An asparagine on an exposed helix, bordered by small alanines and an isoleucine, marks the middle of the site considered here. The target is a GpE family phage tail protein from Betaproteobacteria, possibly a single domain of it, and the binder is an 86-residue minibinder. All structures and effects on binding come from a prediction model, so they are presumably reasonable estimates, but none has been measured.

Target sequence: MRHIHIRQPRAGDLLGVSIKDLLDIEMGALIQVLPKITTPRIRRSEAEQAPPAALIALGARVANLLIDGLQDAQRTMSDDSLRLPPAVEEAMADIATVFHWPMADLRALTIPELLTWHARARARACPDEQD

Starting binder: SDESELTVSQIEELLQRFGDPRVENIFKKTVKPFFDNDTDKIKRPDSLQEIVKAIREEVKKTDDKFIALRLKVLLKVLLAAAEEND

Predicted complex (target, then binder):
Amino acid sequence: MRHIHIRQPRAGDLLGVSIKDLLDIEMGALIQVLPKITTPRIRRSEAEQAPPAALIALGARVANLLIDGLQDAQRTMSDDSLRLPPAVEEAMADIATVFHWPMADLRALTIPELLTWHARARARACPDEQD
Amino acid sequence: SDESELTVSQIEELLQRFGDPRVENIFKKTVKPFFDNDTDKIKRPDSLQEIVKAIREEVKKTDDKFIALRLKVLLKVLLAAAEEND
């Protein structure tokens, strides 16, 4: 009997991987991410050899974790400013531009934290010029 | 099992992990009727097209983007299960 634990991804786990592709359960994105977030670790070669339905079942769990995180981030926002960036690198770059955080700190953010701070960075990049 | 097929019971476990009773309810009302209660398999070969259509209609109907995302995940899982049966 196999028990696989999947943790919440951090920004560093998704470098070079589209969040949208993970939500769509794209196999290439999934194969790249699973080794970074599973315990016991699913290696890339194991994921590449897995039956498609088993891999898609794991992908559904990953997608669900991301959706949970998006919902949590949305609940913490006072408005509907949450946006899904095409890549975590874009959100990280925006946060670094506004808040000057080192990349190591940005890589350690969970996806809900990344999206929340991204929204805060965007709000500051669009100051209220009319007031 | 040795057949490596997704059953209704396995899909229901996945939906419990989603933790969204609205998605579970949509599955029970819209998708589950196309499955045979005795075998846990799709009743007829053309039922997959009806399931896909039903889920896509539910995606269009909802104004909740998180329900839509979870329904799209459910659709992907169902399509993968059907491909293994072919």

The binder initially lays helix 4 across the target, while helix 1 reaches the target's Arg61 and that central asparagine, Asn64. Each step mutates the current lead, the best binder so far, which changes only when a variant is predicted to surpass it.

## Step 1: positions 73 and 76

Valine 73 to isoleucine and lysine 76 to arginine alter helix 4 residues that touch the target's Ala60 and Ile25, respectively. With these mutations, predicted affinity holds steady. Ile73 adds the target's Ala63 and Ile67, while Arg76 reaches Ile56 and hydrogen-bonds to the Ile25 backbone. The extra contacts bring no evident gain, and the starting binder remains the lead.

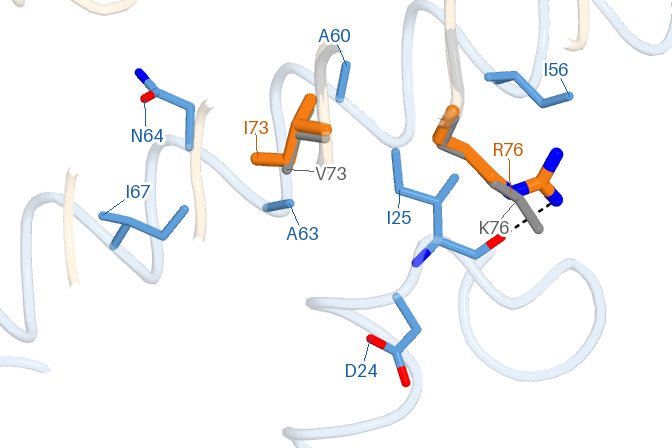
Valine 73 to isoleucine and lysine 76 to arginine near target Ile25, Ala60 and Ile67, with old side chains gray, new ones orange and target residues blue. The close-ups each come from a single predicted structure, whose polar contacts are dashed; only those that persist from model to model count as bonds in the text.

## Step 2: position 76

Lysine 76 to glutamine replaces a charged residue lying against the target's Ile25. Computed against the current lead, the outcome is positive for binding, and Gln76 is carried forward. It touches the target's Asp24 as well as Ile25. Elsewhere, binder Lys65 gains hydrogen bonds to the backbone of target Asp80 and Leu82, and binder Leu14 meets target Ala57. The benefit may reflect this wider settling more than glutamine's own chemistry.

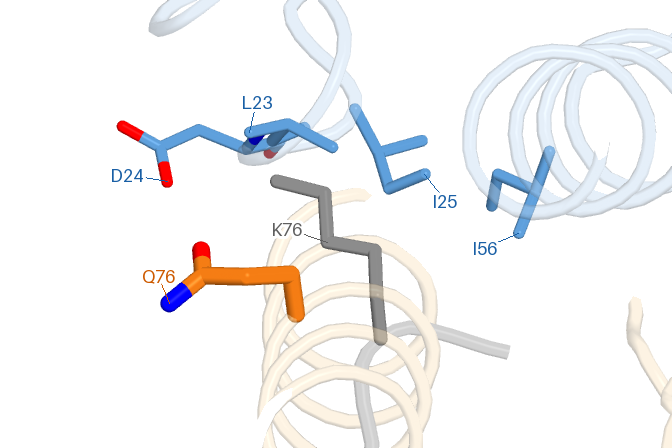
Lysine 76 to glutamine beside target Asp24 and Ile25.

## Step 3: position 73

Valine 73 to isoleucine enlarges a side chain that now rests on the target's Ala63. The predicted call is no difference, so Val73 stays. Ile73 also reaches the target's Ala60, Asn64 and Ile67, but binder Leu14 loses target Ala57. There appears to be room for the additional carbon, without a net reward.

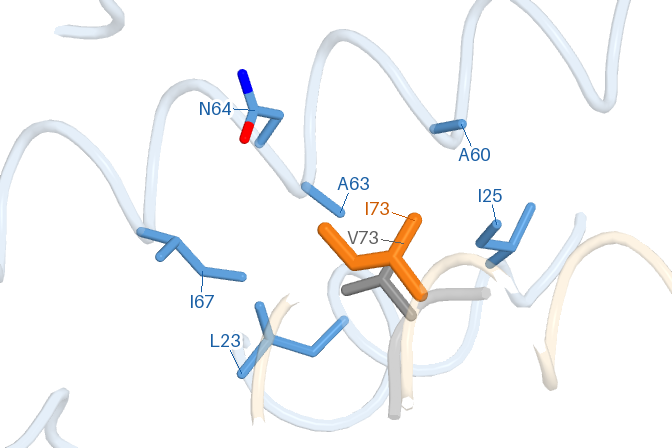
Valine 73 to isoleucine among target Ala60, Ala63, Asn64 and Ile67.

## Step 4: positions 17 and 18

Arginine 17 to glutamine and phenylalanine 18 to lysine modify helix 1. Arg17 lies against the target's like-charged Arg61, and Phe18 covers its Asn64. Modelled affinity falls, and the pair is dropped. Gln17 only grazes Arg61, Lys18 only grazes target Asp68, and binder Lys65 loses some hydrogen bonds. Lost packing may outweigh any relief of repulsion, although the two effects are not separated.

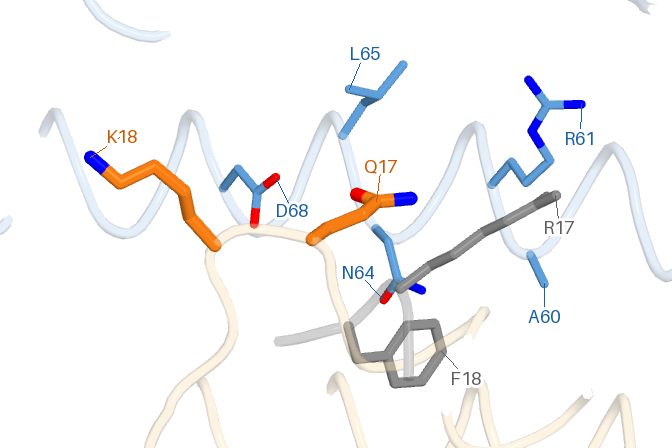
Arginine 17 to glutamine and phenylalanine 18 to lysine near target Arg61, Asn64 and Asp68.

## Step 5: positions 70 and 84

Arginine 70 to leucine and glutamate 84 to phenylalanine make two helix 4 positions hydrophobic. Arg70 hydrogen-bonds to the target's Asn64 and Gln71, leans on Ile67 and forms a salt bridge with Asp68; Glu84 touches target Pro52. The computed outcome is strongly negative for binding, and both are discarded. The model cannot place this binder reliably. Leucine's inability to sustain the polar network is a plausible cause, but Phe84 may contribute.

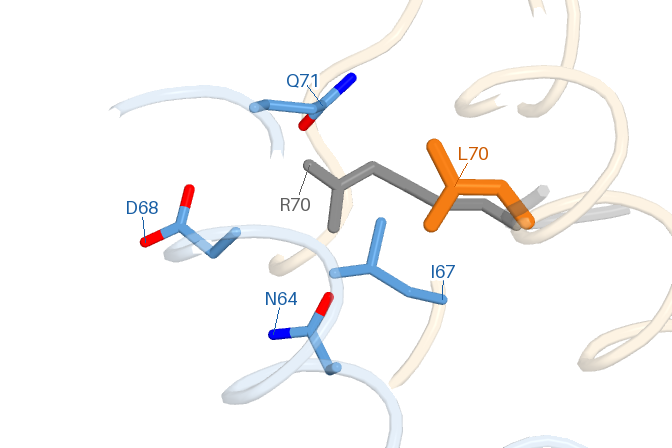
Arginine 70 to leucine beside target Asn64, Ile67, Asp68 and Gln71.

## Step 6: positions 14 and 80

Leucine 14 to lysine and alanine 80 to asparagine affect a helix 1 contact with the target's Ala57 and Ala60 and a helix 4 contact with its Ile56. The prediction is no difference, and the lead stands. Lys14 skims the alanines, and Asn80 retains Ile56. The binder shifts: its Arg17 leaves target Arg61 for a salt bridge with Asp68, and its Phe18 leaves target Asn64. These exchanges may cancel out.

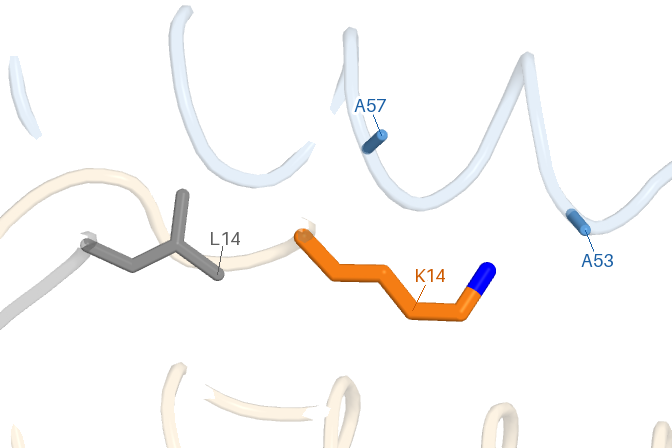
Leucine 14 to lysine near target Ala53 and Ala57, with the earlier binder superimposed on the new pose.

## Step 7: positions 69 and 77

Leucine 69 to valine and valine 77 to isoleucine resize two helix 4 residues. Leu69 touches the target's Ile67, and Val77 its Ile25 and Ile56. Predicted affinity falls sharply, and neither is kept. No trustworthy binding arrangement emerges, so new contacts cannot be read. Shortening one side chain might leave a gap, and enlarging the other might cause crowding; either could be responsible.

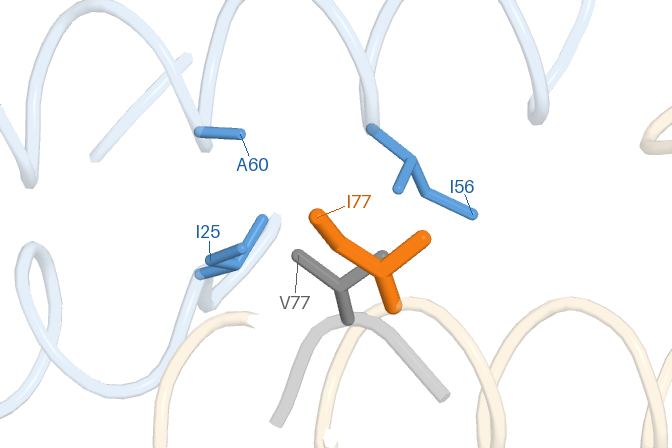
Valine 77 to isoleucine among target Ile25, Ile56 and Ala60.

## Step 8: position 18

Phenylalanine 18 to leucine exchanges the ring over the target's Asn64 for an aliphatic group. Relative to the current lead, the computed outcome is negative for binding, so Phe18 stays. Leu18 still touches Asn64, and the contacts alone do not explain the decline. A broad, flat ring may cover the amide better.

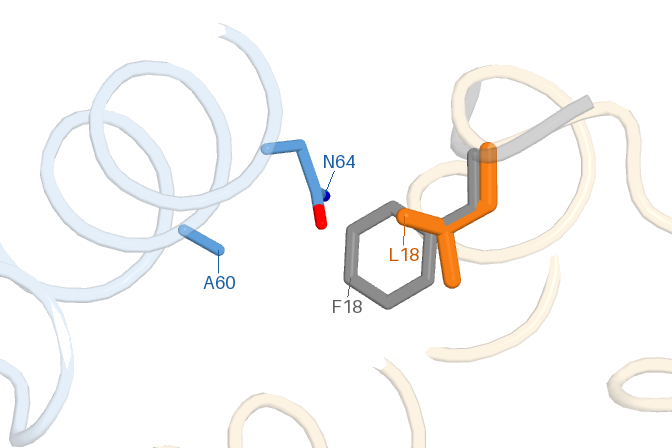
Phenylalanine 18 to leucine near target Ala60 and Asn64.

## Step 9: position 76

Glutamine 76 to histidine alters the residue beside the target's Asp24 and Ile25. The modelled call is no difference, and Gln76 remains. His76 keeps both neighbors and hydrogen-bonds to the side chain and backbone of Asp24. Such bonds may merely replace bonds to water.

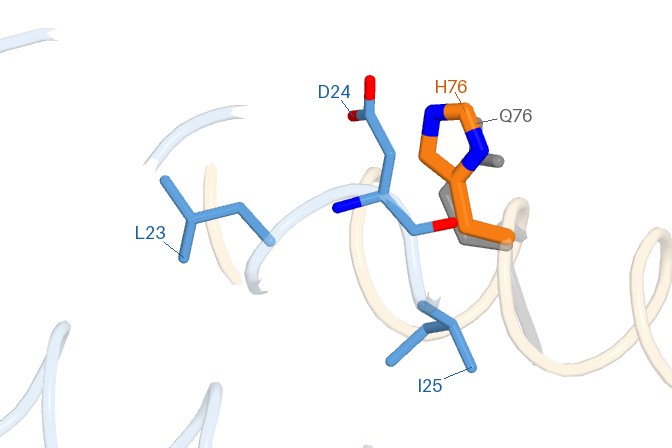
Glutamine 76 to histidine beside target Asp24 and Ile25.

## Step 10: position 66

Phenylalanine 66 to leucine shrinks a helix 4 residue spanning the target's Leu70, Gln71 and Gln74. Expected affinity falls, and the mutation is set aside. Leu66 no longer reaches Gln74, and neighboring binder Lys65 loses its hydrogen bonds to target Gln74, Asp80 and Leu82. The ring probably steadies this end of the interface.

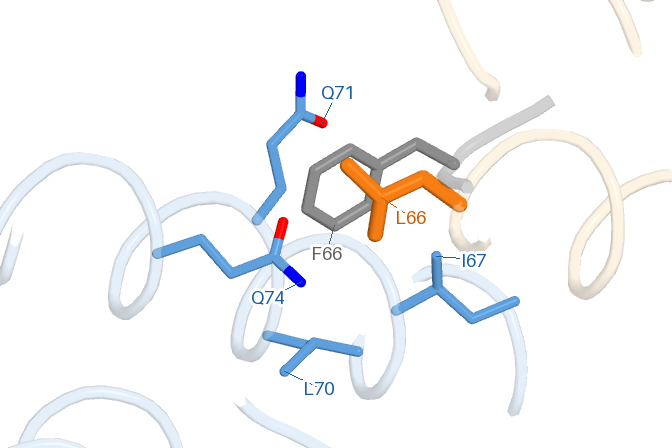
Phenylalanine 66 to leucine near target Leu70, Gln71 and Gln74.

## Step 11: positions 17 and 73

Arginine 17 to histidine and valine 73 to leucine change the residues facing the target's Arg61 and Ala63, respectively. The computed outcome is positive for binding, and this variant becomes the current lead. His17 makes a backbone hydrogen bond to target Asn64, and the like-charge contact disappears. Leu73 spans the target's Ile25, Ala63, Asn64 and Ile67. Binder Glu3 also gains a backbone hydrogen bond with target Ala53. Reduced repulsion and fuller packing are both plausible, but neither mutation is isolated.

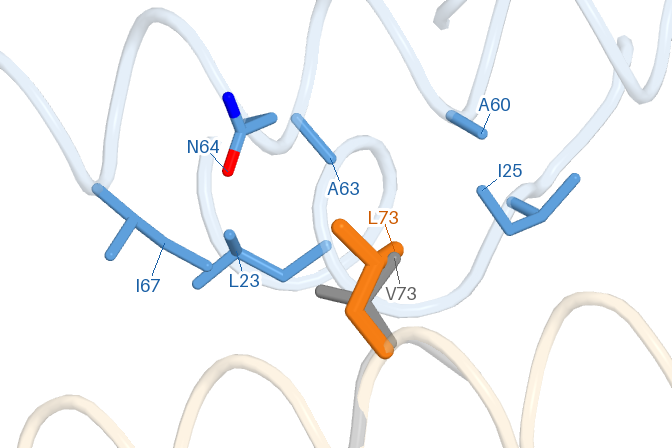
Valine 73 to leucine among target Ile25, Ala63, Asn64 and Ile67.

## Step 12: position 14

Leucine 14 to valine shortens the side chain on the target's Ala60. The predicted call is no difference, leaving Leu14 in place. Val14 touches both Ala57 and Ala60, so this shallow target patch seems undemanding about size.

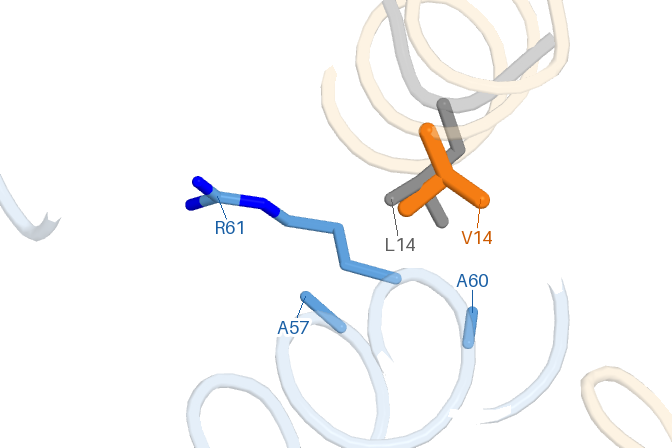
Leucine 14 to valine near target Ala57 and Ala60.

## Step 13: position 18

Phenylalanine 18 to threonine puts a small polar residue where the ring covers the target's Asn64. Modelled affinity falls, and Phe18 is retained. Thr18 scarcely reaches Asn64. Binder Arg70 gains a hydrogen bond to the backbone of that asparagine, but binder His17 and Glu3 lose their backbone bonds to the target. Together with the leucine result, this suggests that the ring's breadth matters.

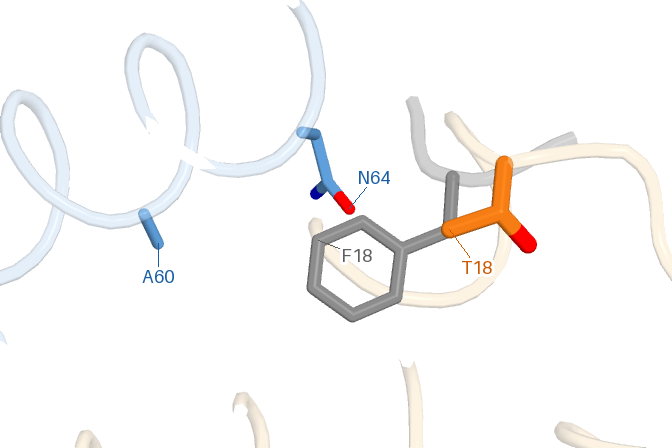
Phenylalanine 18 to threonine near target Ala60 and Asn64.

## Step 14: positions 14 and 76

Leucine 14 to valine and glutamine 76 to lysine alter contacts with the target's Ala60 and Asp24, respectively. The computed outcome is flat for binding, and the lead is unchanged. Val14 adds target Ala57 and Lys76 forms a salt bridge with Asp24, while binder Glu3 loses its bond to target Ala53. Glutamine's earlier advantage over lysine may therefore depend on the surrounding sequence.

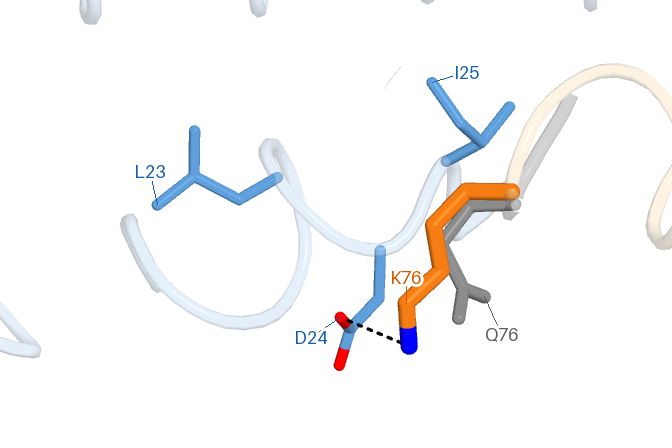
Glutamine 76 to lysine beside target Asp24 and Ile25.

## Step 15: positions 76 and 81

Glutamine 76 to lysine and alanine 81 to histidine both lie in helix 4, where Gln76 touches the target's Asp24 and Ala81 just brushes its Ile56. The prediction is no difference, so neither is adopted. Lys76 contacts target Asp24 and Ile25, and His81 reaches target Ala53. Binder Val77 loses target Ile25 and Ala60, perhaps offsetting the gains.

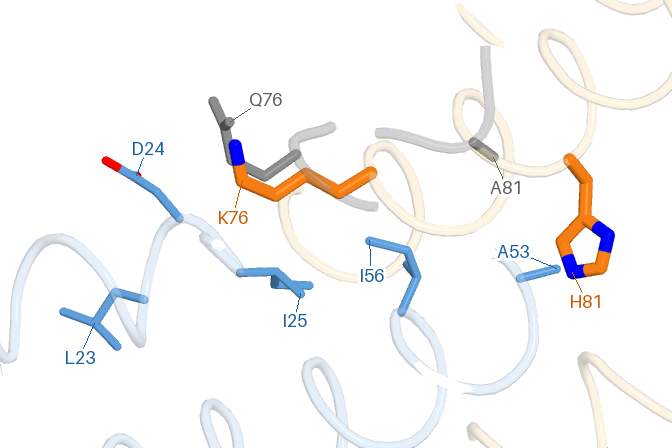
Glutamine 76 to lysine and alanine 81 to histidine near target Asp24, Ile25, Ala53 and Ile56.

## Step 16: positions 76 and 81

Glutamine 76 to threonine and alanine 81 to tyrosine vary the same neighbors of the target's Asp24 and Ile56. Predicted affinity holds steady, and the lead stands. Thr76 touches target Asp24 and Ile25, and Tyr81 lies against target Ala53 and Ile56. Binder Val77 and Ala80 both lose target Ile25, and Val77 also loses Ala60, so bulk here seems to redistribute packing.

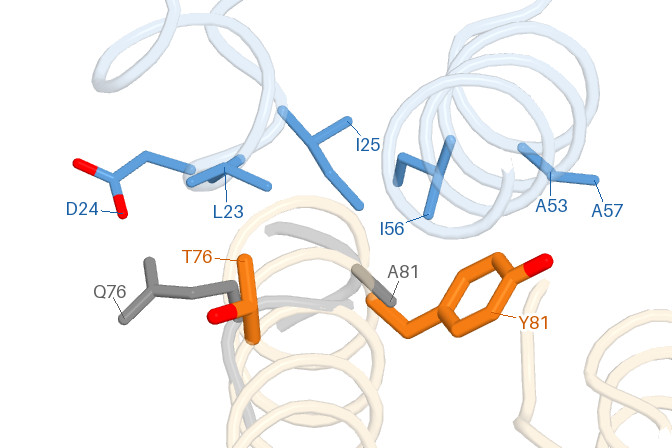
Glutamine 76 to threonine and alanine 81 to tyrosine near target Asp24, Ile25, Ala53 and Ile56.

## Step 17: positions 14 and 59

Leucine 14 to valine changes a contact with the target's Ala60, and valine 59 to isoleucine changes a helix 3 residue with no persistent target partner. The computed outcome is flat for binding, and neither is retained. Val14 again adds target Ala57, while Ile59 stays off the interface, consistent with tolerance at both positions.

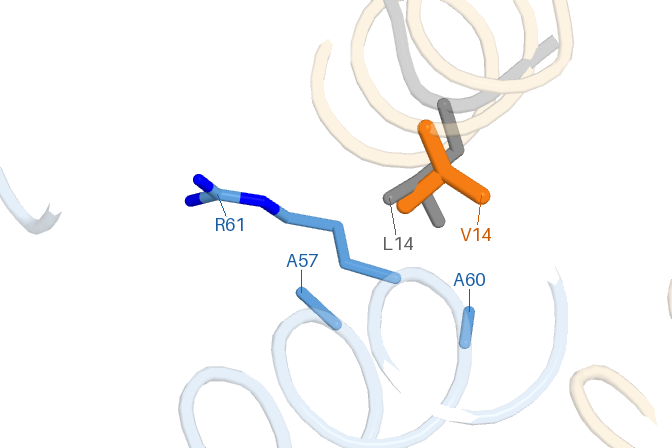
Leucine 14 to valine beside target Ala57, Ala60 and Arg61.

## Step 18: positions 16 and 33

Glutamine 16 to glutamate in helix 1 and proline 33 to glutamate in helix 2 replace residues that make no lasting contact with the target. The predicted call is worse, and both are dropped. Neither glutamate engages the target, yet binder Val77 loses target Ala60 and binder Ala80 loses target Ile25. Direct contacts offer no explanation; added charge or altered helix geometry might act indirectly.

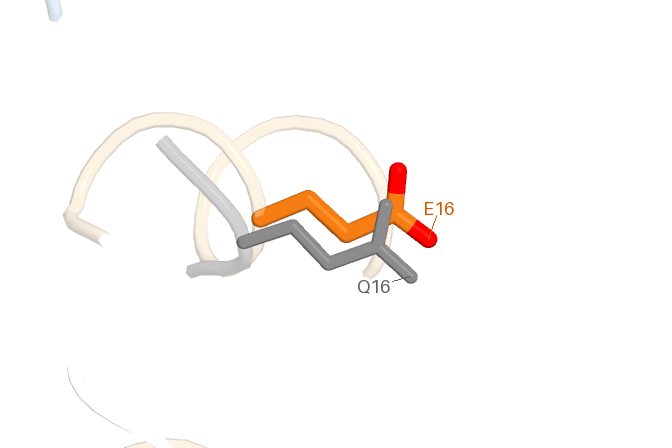
Glutamine 16 to glutamate, with no target residue near enough to be drawn.

## The resulting binder and its site

The best binder overall comes from step 11 and carries arginine 17 to histidine, valine 73 to leucine and lysine 76 to glutamine. It is predicted to bind far better than the starting binder, with a confidently modelled interface.

Final binder: SDESELTVSQIEELLQHFGDPRVENIFKKTVKPFFDNDTDKIKRPDSLQEIVKAIREEVKKTDDKFIALRLKLLLQVLLAAAEEND

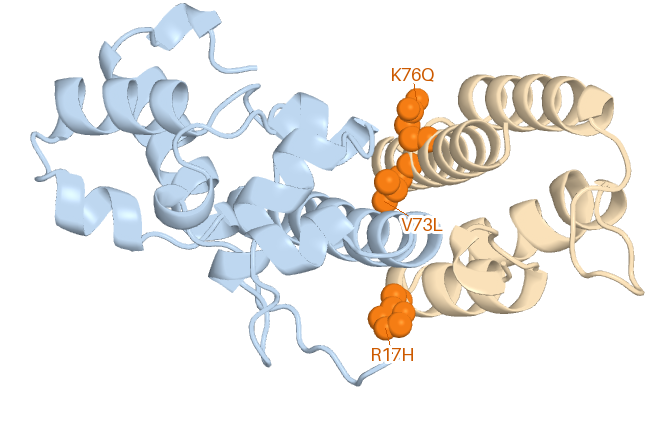
The final complex, with the target pale blue, the binder pale orange and side chains that differ from the start as orange spheres.

The predictions favor a hydrophobic face on helix 4, with binder Leu69, Leu73, Val77 and Ala80 covering the target's Ile25, Ile56, Ala60, Ala63 and Ile67. They also favor aromatic rings at two binder positions: Phe18 over target Asn64, and Phe66 across target Leu70, Gln71 and Gln74. Leucine at either position lowers predicted affinity.

Binder Arg70 appears well matched to the target's Asn64, Asp68 and Gln71, and binder Lys65 bonds to target Gln74 and the Leu82 backbone. Histidine at 17, which avoids placing arginine beside target Arg61, is favored together with leucine at 73. Binder position 76 accepts several polar side chains, and positions 14 and 81 are also tolerant, though extra contacts there yield no predicted gain.

The predictions argue against shrinking either phenylalanine and against the paired glutamates at 16 and 33. The largest computed losses come from making positions 70 and 84 hydrophobic together and from resizing 69 and 77 together, so the predictions favor keeping the arginine's polar network and the existing fit against the target's isoleucines.